Engineer: The target is a CopG family ribbon-helix-helix protein from the Rhizobium/Agrobacterium group.

Target sequence: MHLAENDNAATLTLVTNEETVARYRALRKQLDVESDAELVDLALEARDHSSLRTAANATQTKMATSLSLTLPRETLATLAEERMRTGKSYEETIREALRMLASLALSEPAFTAIELAS

Starting nanobody, numbered sequentially: QVQLVESGGGLVQAGDSLRLSCAASGRTYTLQAMGWFRQAPGKERERVASINLNSGSTDYADSVKGRFTISRDNAKRTLYLQMNTLKPEDTAVYYCAARDIFSRYYWGQGTQVTVSS

A model of the two together, with the target as the first chain:
């Protein structure tokens, strides 16, 4: 993991697996987000929304693929706080968050009468 | 998070057409579905048409099938409702609605459509 920084944002480079990179790219396209920040922030929110317990990448894949994310100070602070609280690396936190977001993005429920009540 | 603003309502005669627009702003990338709903005075709000933003799949109330068409311009974050062959029973306040990836619902303030016989 490598950081290149300025006062407002930094590039976070993760060494991860090909599945995570492919998932990131697919989500970027499907959700039409305009920045790494929008996607990462949404992924972290999706993880918090679901009571996700890490099924944990029980089957390890090759961790040799780079994913570079330009993230604002606020997002980096959130990741740092998560690392201190959980002991998980930035890569593991983001990989799990992206998996959770992908799960939500595959759901296509229609509007229902019950959901229309204000 | 997401703000929806409807426009295009008005007073028309039976048989006329109208096109409603809904401009979405804010965190619109979180949206999964959008739709048009309507409420006549003293009646329950009802779904008119909806669209799944990922698949493009549409759904319509029986009372408007063949007359109304929902569509969108994803680049402009705008939802449309083309209403043809309007009838007096189509008179209502029309609302744009959206559902995000977390199942939160957003509503516009509504636009009045009045169809005189």
């Amino acid at each position: 993991m490598h950081l290149a920084e300025n006062d407002n944002a930094a590039t976070l480079t993760l060494v991860t697996n090909e599945e995570t990179v492919a998932r990131y790219r697919a989500l970027r396209k499907q959700l039409d987000v305009e920045s790494d920040a929008e996607l990462v922030d949404l992924a972290l929110e999706a993880r918090d929304h679901s009571s996700l317990r890490t099924a944990a990448n029980a089957t390890q894949t090759k961790m040799a693929t780079s994913l570079s994310l330009t993230l604002p100070r606020e997002t980096l602070a959130t990741l740092a706080e998560e690392r201190m609280r959980t002991g998980k690396s930035y890569e593991e936190t983001i990989r799990e968050a992206l998996r959770m977001l992908a799960s939500l993005a595959l759901s296509e429920p229609a509007f229902t009468a019950i959901e229309l009540a204000s | 998070q997401v703000q929806l603003v409807e426009s295009g309502g008005g007073l028309v005669q039976a048989g006329d057409s109208l096109r409603l627009s809904c401009a979405a702003s804010g965190r619109t990338y979180t949206l999964q579905a959008m739709g048009w709903f309507r409420q006549a005075p003293g009646k329950e709000r009802e779904r008119v048409a909806s669209i799944n933003l990922n698949s493009g799949s549409t759904d319509y109330a029986d009372s408007v099938k063949g007359r109304f068409t929902i569509s969108r311009d994803n680049a402009k974050r705008t939802l449309y409702l083309q209403m043809n062959t309007l009838k007096p029973e189509d008179t209502a306040v029309y609302y744009c609605a959206a559902r995000d990836i977390f199942s939160r619902y957003y509503w516009g303030q509504g636009t009045q459509v009045t169809v005189s016989s």

Analyst: Every structure and change in binding here is a prediction, not a measurement.

Engineer: What does A33→I + N52→Y + N54→I + S55→T do to the nanobody?

Analyst: It is predicted to boost binding and becomes the running best. In CDR1, I33 adds target P109 to alanine's contact with F111. In CDR2, Y52 trades a hydrogen bond to target E108 for packing there and a bond to P109's backbone. I54 settles against target Q30, L31, A105 and L106, while T55 only grazes E108. More buried nonpolar surface plausibly helps, but no substitution can be credited alone.

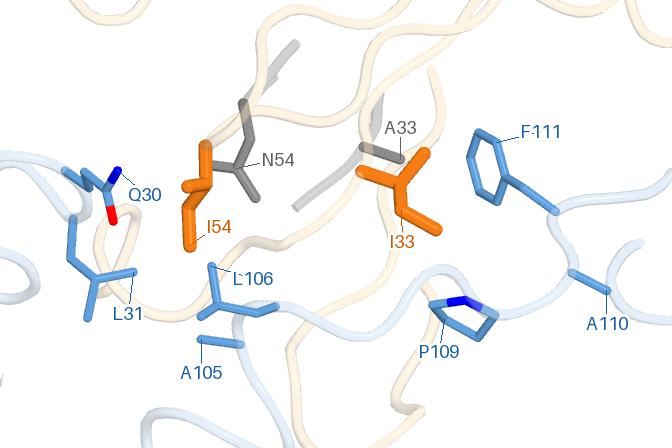
N54→I and A33→I near target L31, A105, P109 and F111, with old side chains gray, new ones orange and target residues blue. In every panel, a dashed line is a polar contact in that particular model; the text goes by what most predictions agree on, which may be fewer bonds.

Engineer: And Q32→F in CDR1?

Analyst: Predicted affinity decreases sharply. The glutamine hydrogen-bonds to the target backbone at L104, A105 and S107, and to the S107 side chain. Phenylalanine keeps only the packing on P109, probably leaving those polar groups at the helix end unsatisfied.

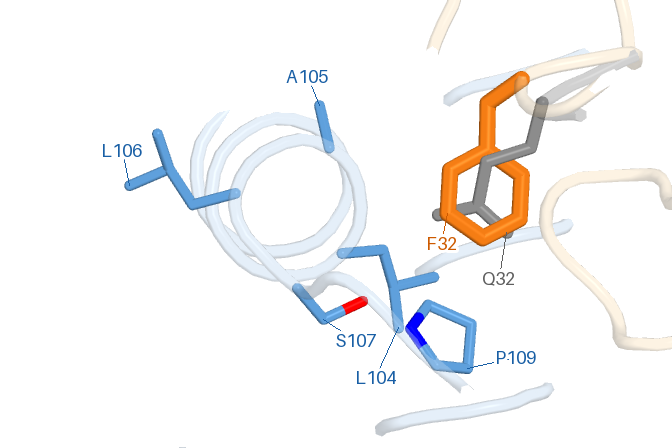
Q32→F beside target L104, A105, S107 and P109.

Engineer: How about R27→G + I101→M?

Analyst: The modelled interaction gets weaker. Glycine gives up CDR1's salt bridge to target E45. In CDR3, M101 keeps isoleucine's contacts with target L42 and A105 and adds L31 and L101. The lost bridge or greater flexibility might outweigh that gain.

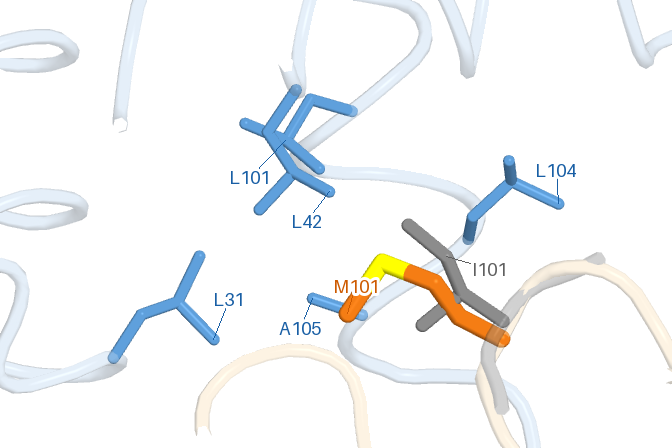
I101→M among target L31, L42, L101 and A105.

Engineer: What happens with Y29→R + Y105→L?

Analyst: That pair is predicted to diminish binding. In CDR1, R29 retains tyrosine's packing on target V33, E38 and L42, adding a salt bridge to E38 and a bond to D32's backbone. In CDR3, L105 loses the hydrogen bond to target E115 and the contact with L116. The new polar contacts apparently cannot make up for two missing rings.

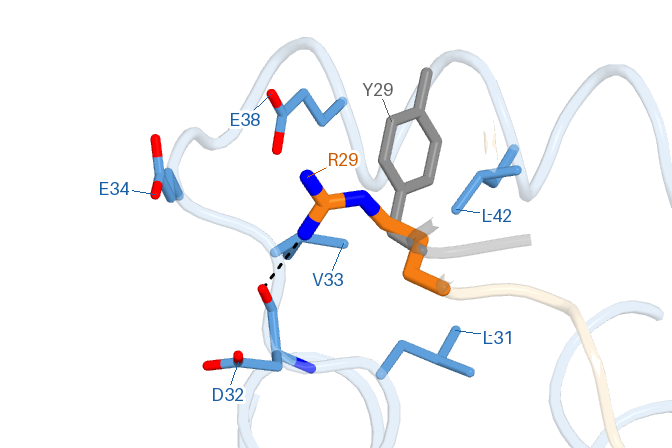
Y29→R with target D32, V33, E38 and L42.

Engineer: Take A97→L + R99→Y, both in CDR3.

Analyst: This variant is expected to be a weaker binder. Y99 loses arginine's packing on target F111 and its bond to A110's backbone. The nanobody shifts, bringing both new residues against target I114, and its Q32 loses hydrogen bonds. The added bulk may unseat the target loop.

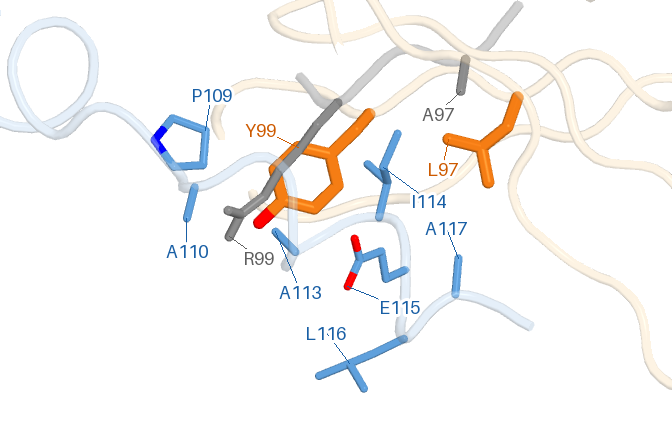
R99→Y and A97→L near target P109, A110, A113 and I114.

Engineer: And F102→R + Y105→K in the same loop?

Analyst: Predicted affinity decreases. R102 leaves target L42 and A46, which the phenylalanine covers, and lies against E45, D48 and H49. K105 gives up target F111 and E115, gaining a hydrogen bond to S118. Charged side chains seem poor replacements for that packing.

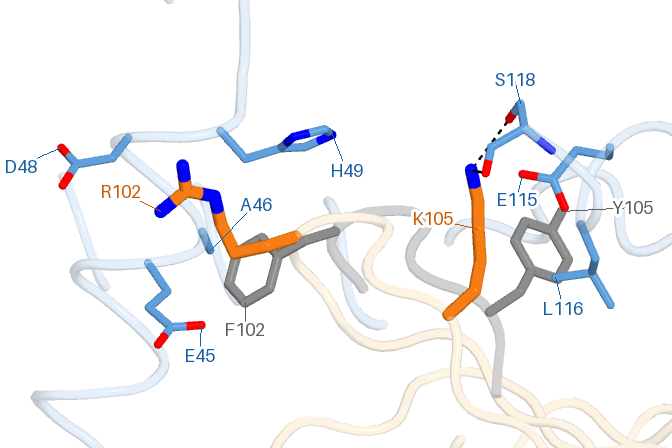
F102→R and Y105→K with target E45, D48, H49, E115 and S118.

Engineer: What about I33→L + S50→D + Y52→E + R99→S?

Analyst: The combination is predicted to be damaging. L33 and D50 still touch target F111, but E52 puts a negative charge near target E108 and loses the bond to P109's backbone. S99 is too short to keep arginine's hold on the target loop. Repulsion and lost packing could both contribute.

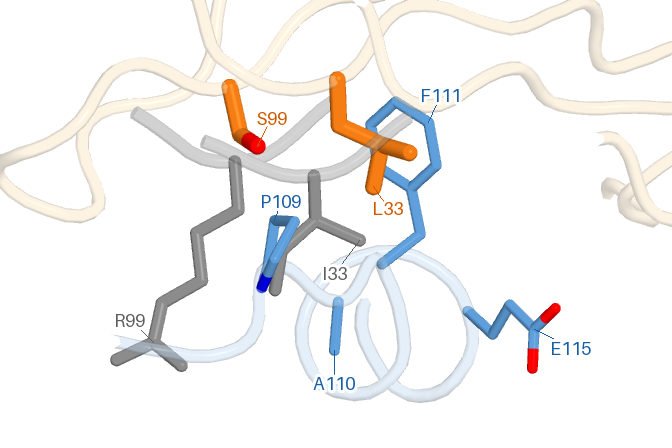
I33→L and R99→S beside target P109, A110 and F111.

Engineer: How does R27→N + Y29→N + Y52→R + A97→Y fare?

Analyst: The modelled interaction gets much weaker, and the nanobody repositions. N27 loses the bridge to target E45, and N29 abandons target V33, E38 and L42 for backbone bonds at L31 and D32. R52 pairs with target E108 and Y97 bonds to E115, but these gains apparently cannot offset the disruption.

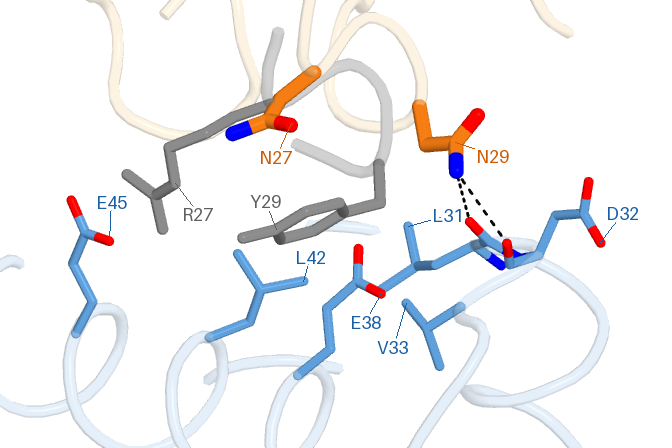
Y29→N and R27→N near target L31, D32, L42 and E45.

Engineer: And Y29→K + Y105→F?

Analyst: It is predicted to diminish binding greatly. K29 moves from target V33, E38 and L42 to D32. Without the hydroxyl, F105 cannot hydrogen-bond to target E115, and it also leaves F111 and L116. Both ends of the interface lose packing, so either could be responsible.

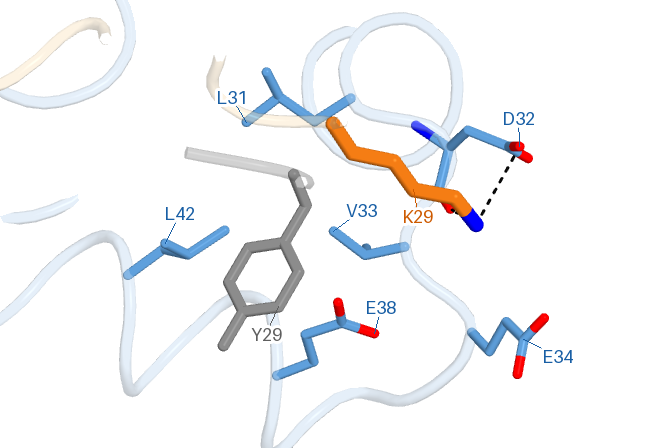
Y29→K with target D32, V33, E38 and L42.

Engineer: What does R27→H + A98→I + R99→V + F102→H give?

Analyst: A far weaker binder is expected, with no reliable placement on the target. It replaces the side chains holding target E45, the P109–F111 loop and the L42–H49 helix face, but the new contacts are unknown.

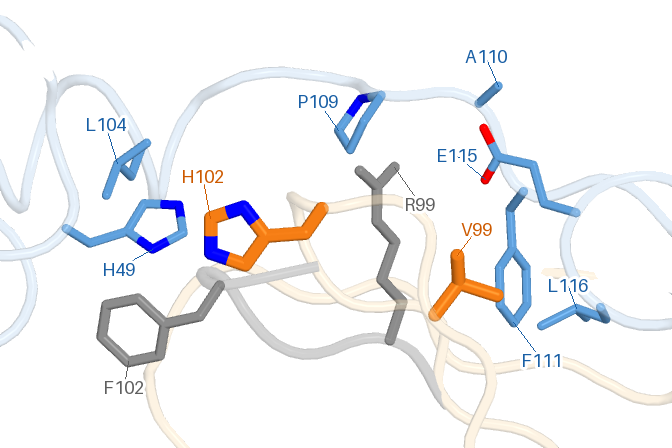
F102→H and R99→V overlaid on the earlier design's pose, near target H49, P109 and F111.

Engineer: Consider R27→P + I33→V + G35→A + Y52→Q.

Analyst: Predicted affinity decreases steeply, and the binding geometry is uncertain. Proline could distort CDR1, while smaller residues at binder positions 33 and 52 might cover target E108, P109 and F111 less well. Both explanations are conjecture.

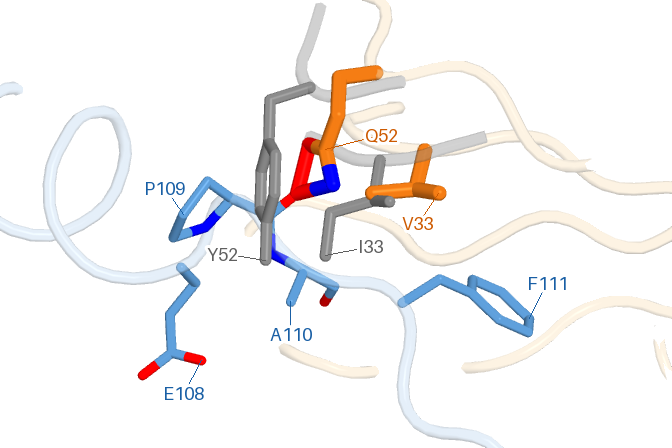
Y52→Q and I33→V beside target E108, P109 and F111.

Engineer: And G35→V + T55→H?

Analyst: The modelled interaction gets weaker. V35 presses on target F111, which glycine only skims, and H55 loses threonine's faint contact with E108. Binder R99 also loses its bond to target A110, so valine may be crowding that loop.

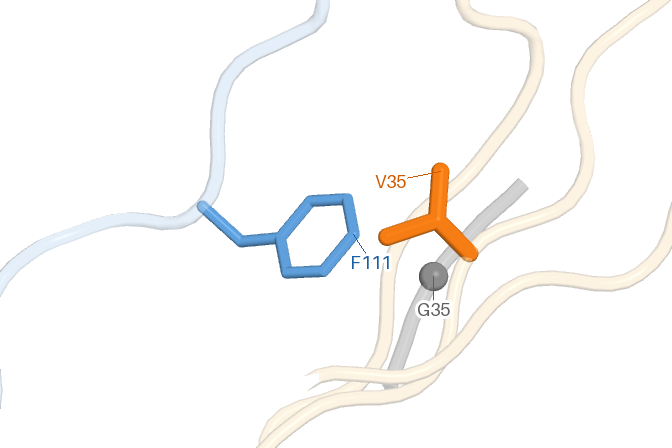
G35→V next to target F111.

Engineer: What about F102→M alone?

Analyst: It is predicted to be advantageous and joins the running best. Methionine touches the same target residues as phenylalanine: L42, E45, A46 and H49. Elsewhere, binder S57 gains a hydrogen bond to target E108, and T55 replaces I54 against target L106. A flexible nonpolar chain may fit the helix better, though its own contacts do not explain the gain.

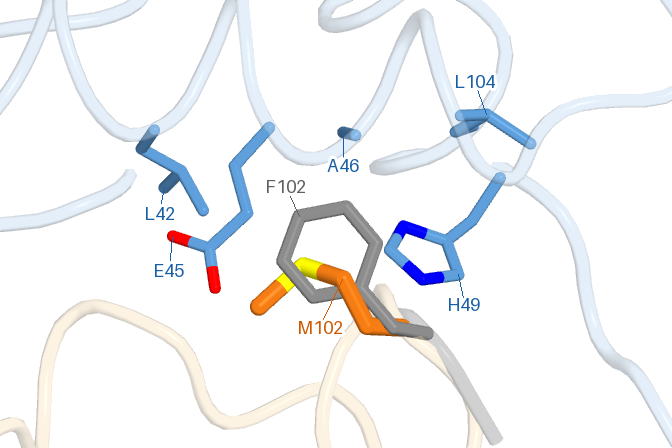
F102→M against target L42, E45, A46 and H49.

Engineer: How does T58→I + I101→Y do?

Analyst: Predicted affinity increases, and both substitutions enter the running best. Y101 keeps isoleucine's current contacts with target L101, L104 and A105 and extends to L31 and L42, spanning a leucine-rich patch. Neither residue at CDR2 position 58 steadily touches the target, so the ring is the likelier cause, although it is not tested alone.

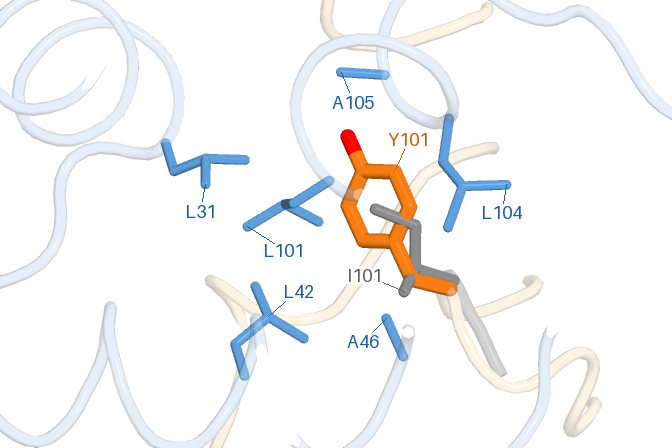
I101→Y among target L31, L42, L101, L104 and A105.

Engineer: And R27→H + Y105→R?

Analyst: The pair is predicted to be tolerated, with little change, and is not kept. H27 loses the salt bridge to target E45. R105 forms one with target E115 but gives up tyrosine's contacts with A110 and F111. The effects may cancel, or neither may matter much.

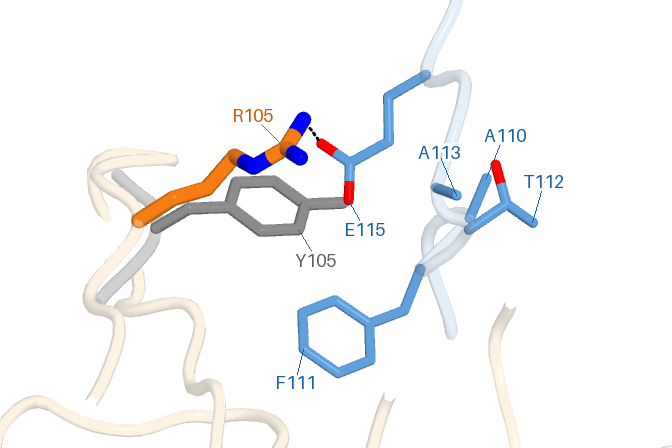
Y105→R near target A110, F111 and E115.

Engineer: What comes of Y29→F + T30→V + A97→R + Y101→D?

Analyst: It is predicted to be severely damaging, and no trustworthy complex emerges. Aspartate would put a charge in the target's leucine patch, and arginine adds bulk where alanine brushes target F111. Those look harsher than the two CDR1 changes near target L42, but the cause is unresolved.

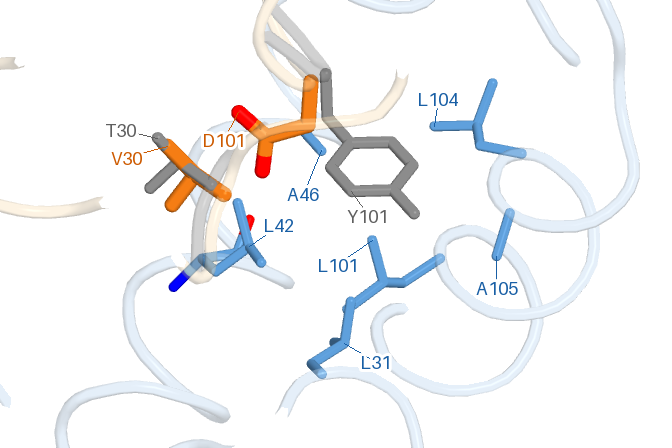
Y101→D and T30→V superimposed on the earlier design's pose, near target L31, L42 and L104.

Engineer: And S57→D in CDR2?

Analyst: Predicted affinity is essentially unchanged, so serine stays. Aspartate replaces the hydrogen bond to target E108 with a contact between like charges. Exposure to water may soften the repulsion, but the contacts alone do not explain the tolerance.

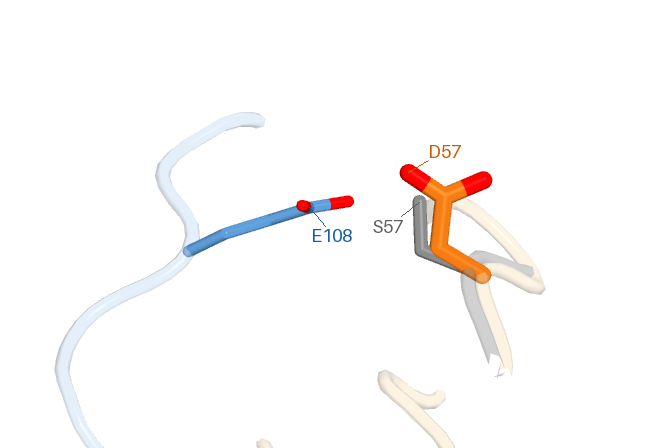
S57→D beside target E108.

Engineer: What about R27→Y + A98→L + R99→Y + Y101→V?

Analyst: This is expected to be a much weaker binder, with no dependable orientation. It removes the arginines that engage target E45 and A110, and shrinks the side chain spanning the leucine patch. Any of these, or the bulkier L98, could contribute.

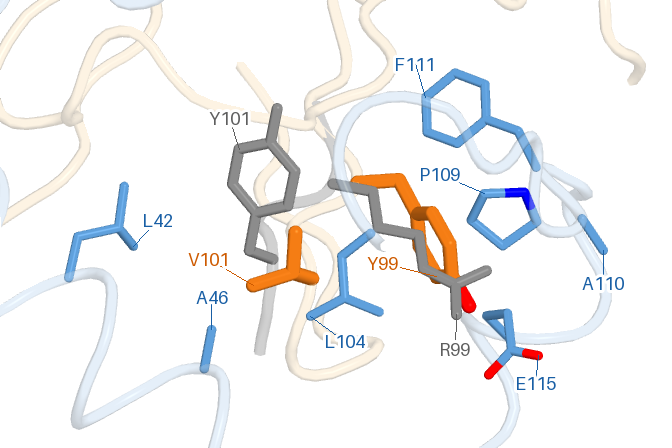
Y101→V and R99→Y laid over the earlier design's pose, near target L42, L104, P109 and F111.

Engineer: Which design comes out best overall?

Analyst: The one carrying A33→I + N52→Y + N54→I + S55→T + T58→I + I101→Y + F102→M. It is expected to be a far stronger binder than the start, and its modelled interface is confident.

Final sequence: QVQLVESGGGLVQAGDSLRLSCAASGRTYTLQIMGWFRQAPGKERERVASIYLITGSIDYADSVKGRFTISRDNAKRTLYLQMNTLKPEDTAVYYCAARDYMSRYYWGQGTQVTVSS

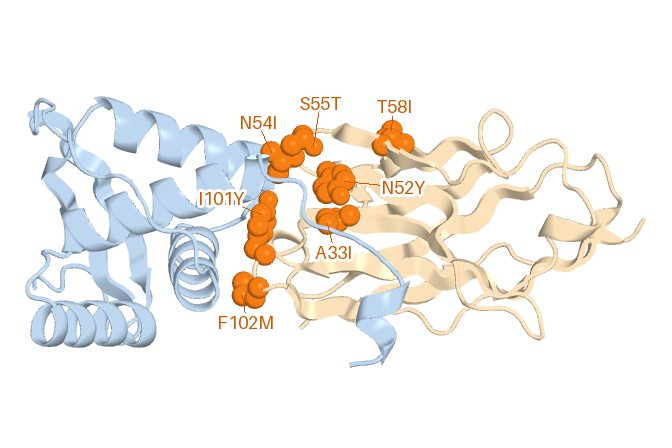
The final complex, with the target pale blue, the binder pale orange and side chains that differ from the start as orange spheres.

Engineer: What does this target want from a binder?

Analyst: The predictions favor nonpolar coverage of its helices. Binder Y101 spans the leucine patch, with I54 alongside. M102 lies on the target's L42–H49 face, where methionine outperforms phenylalanine, and binder Y29 covers target V33, E38 and L42.

The target's S107–F111 loop calls for both packing and backbone hydrogen bonds. Binder Q32 is the clearest polar requirement, while I33, Y52, R99 and Y105 surround target P109 and F111. Binder position 57 accepts aspartate, and R27 and Y105 can be exchanged together for histidine and arginine.

The predictions argue against phenylalanine at binder position 32. With less certainty, since the substitutions come in groups, they also disfavor replacing R99, enlarging positions 35, 97 or 98, and putting charge at 29, 101 or 102.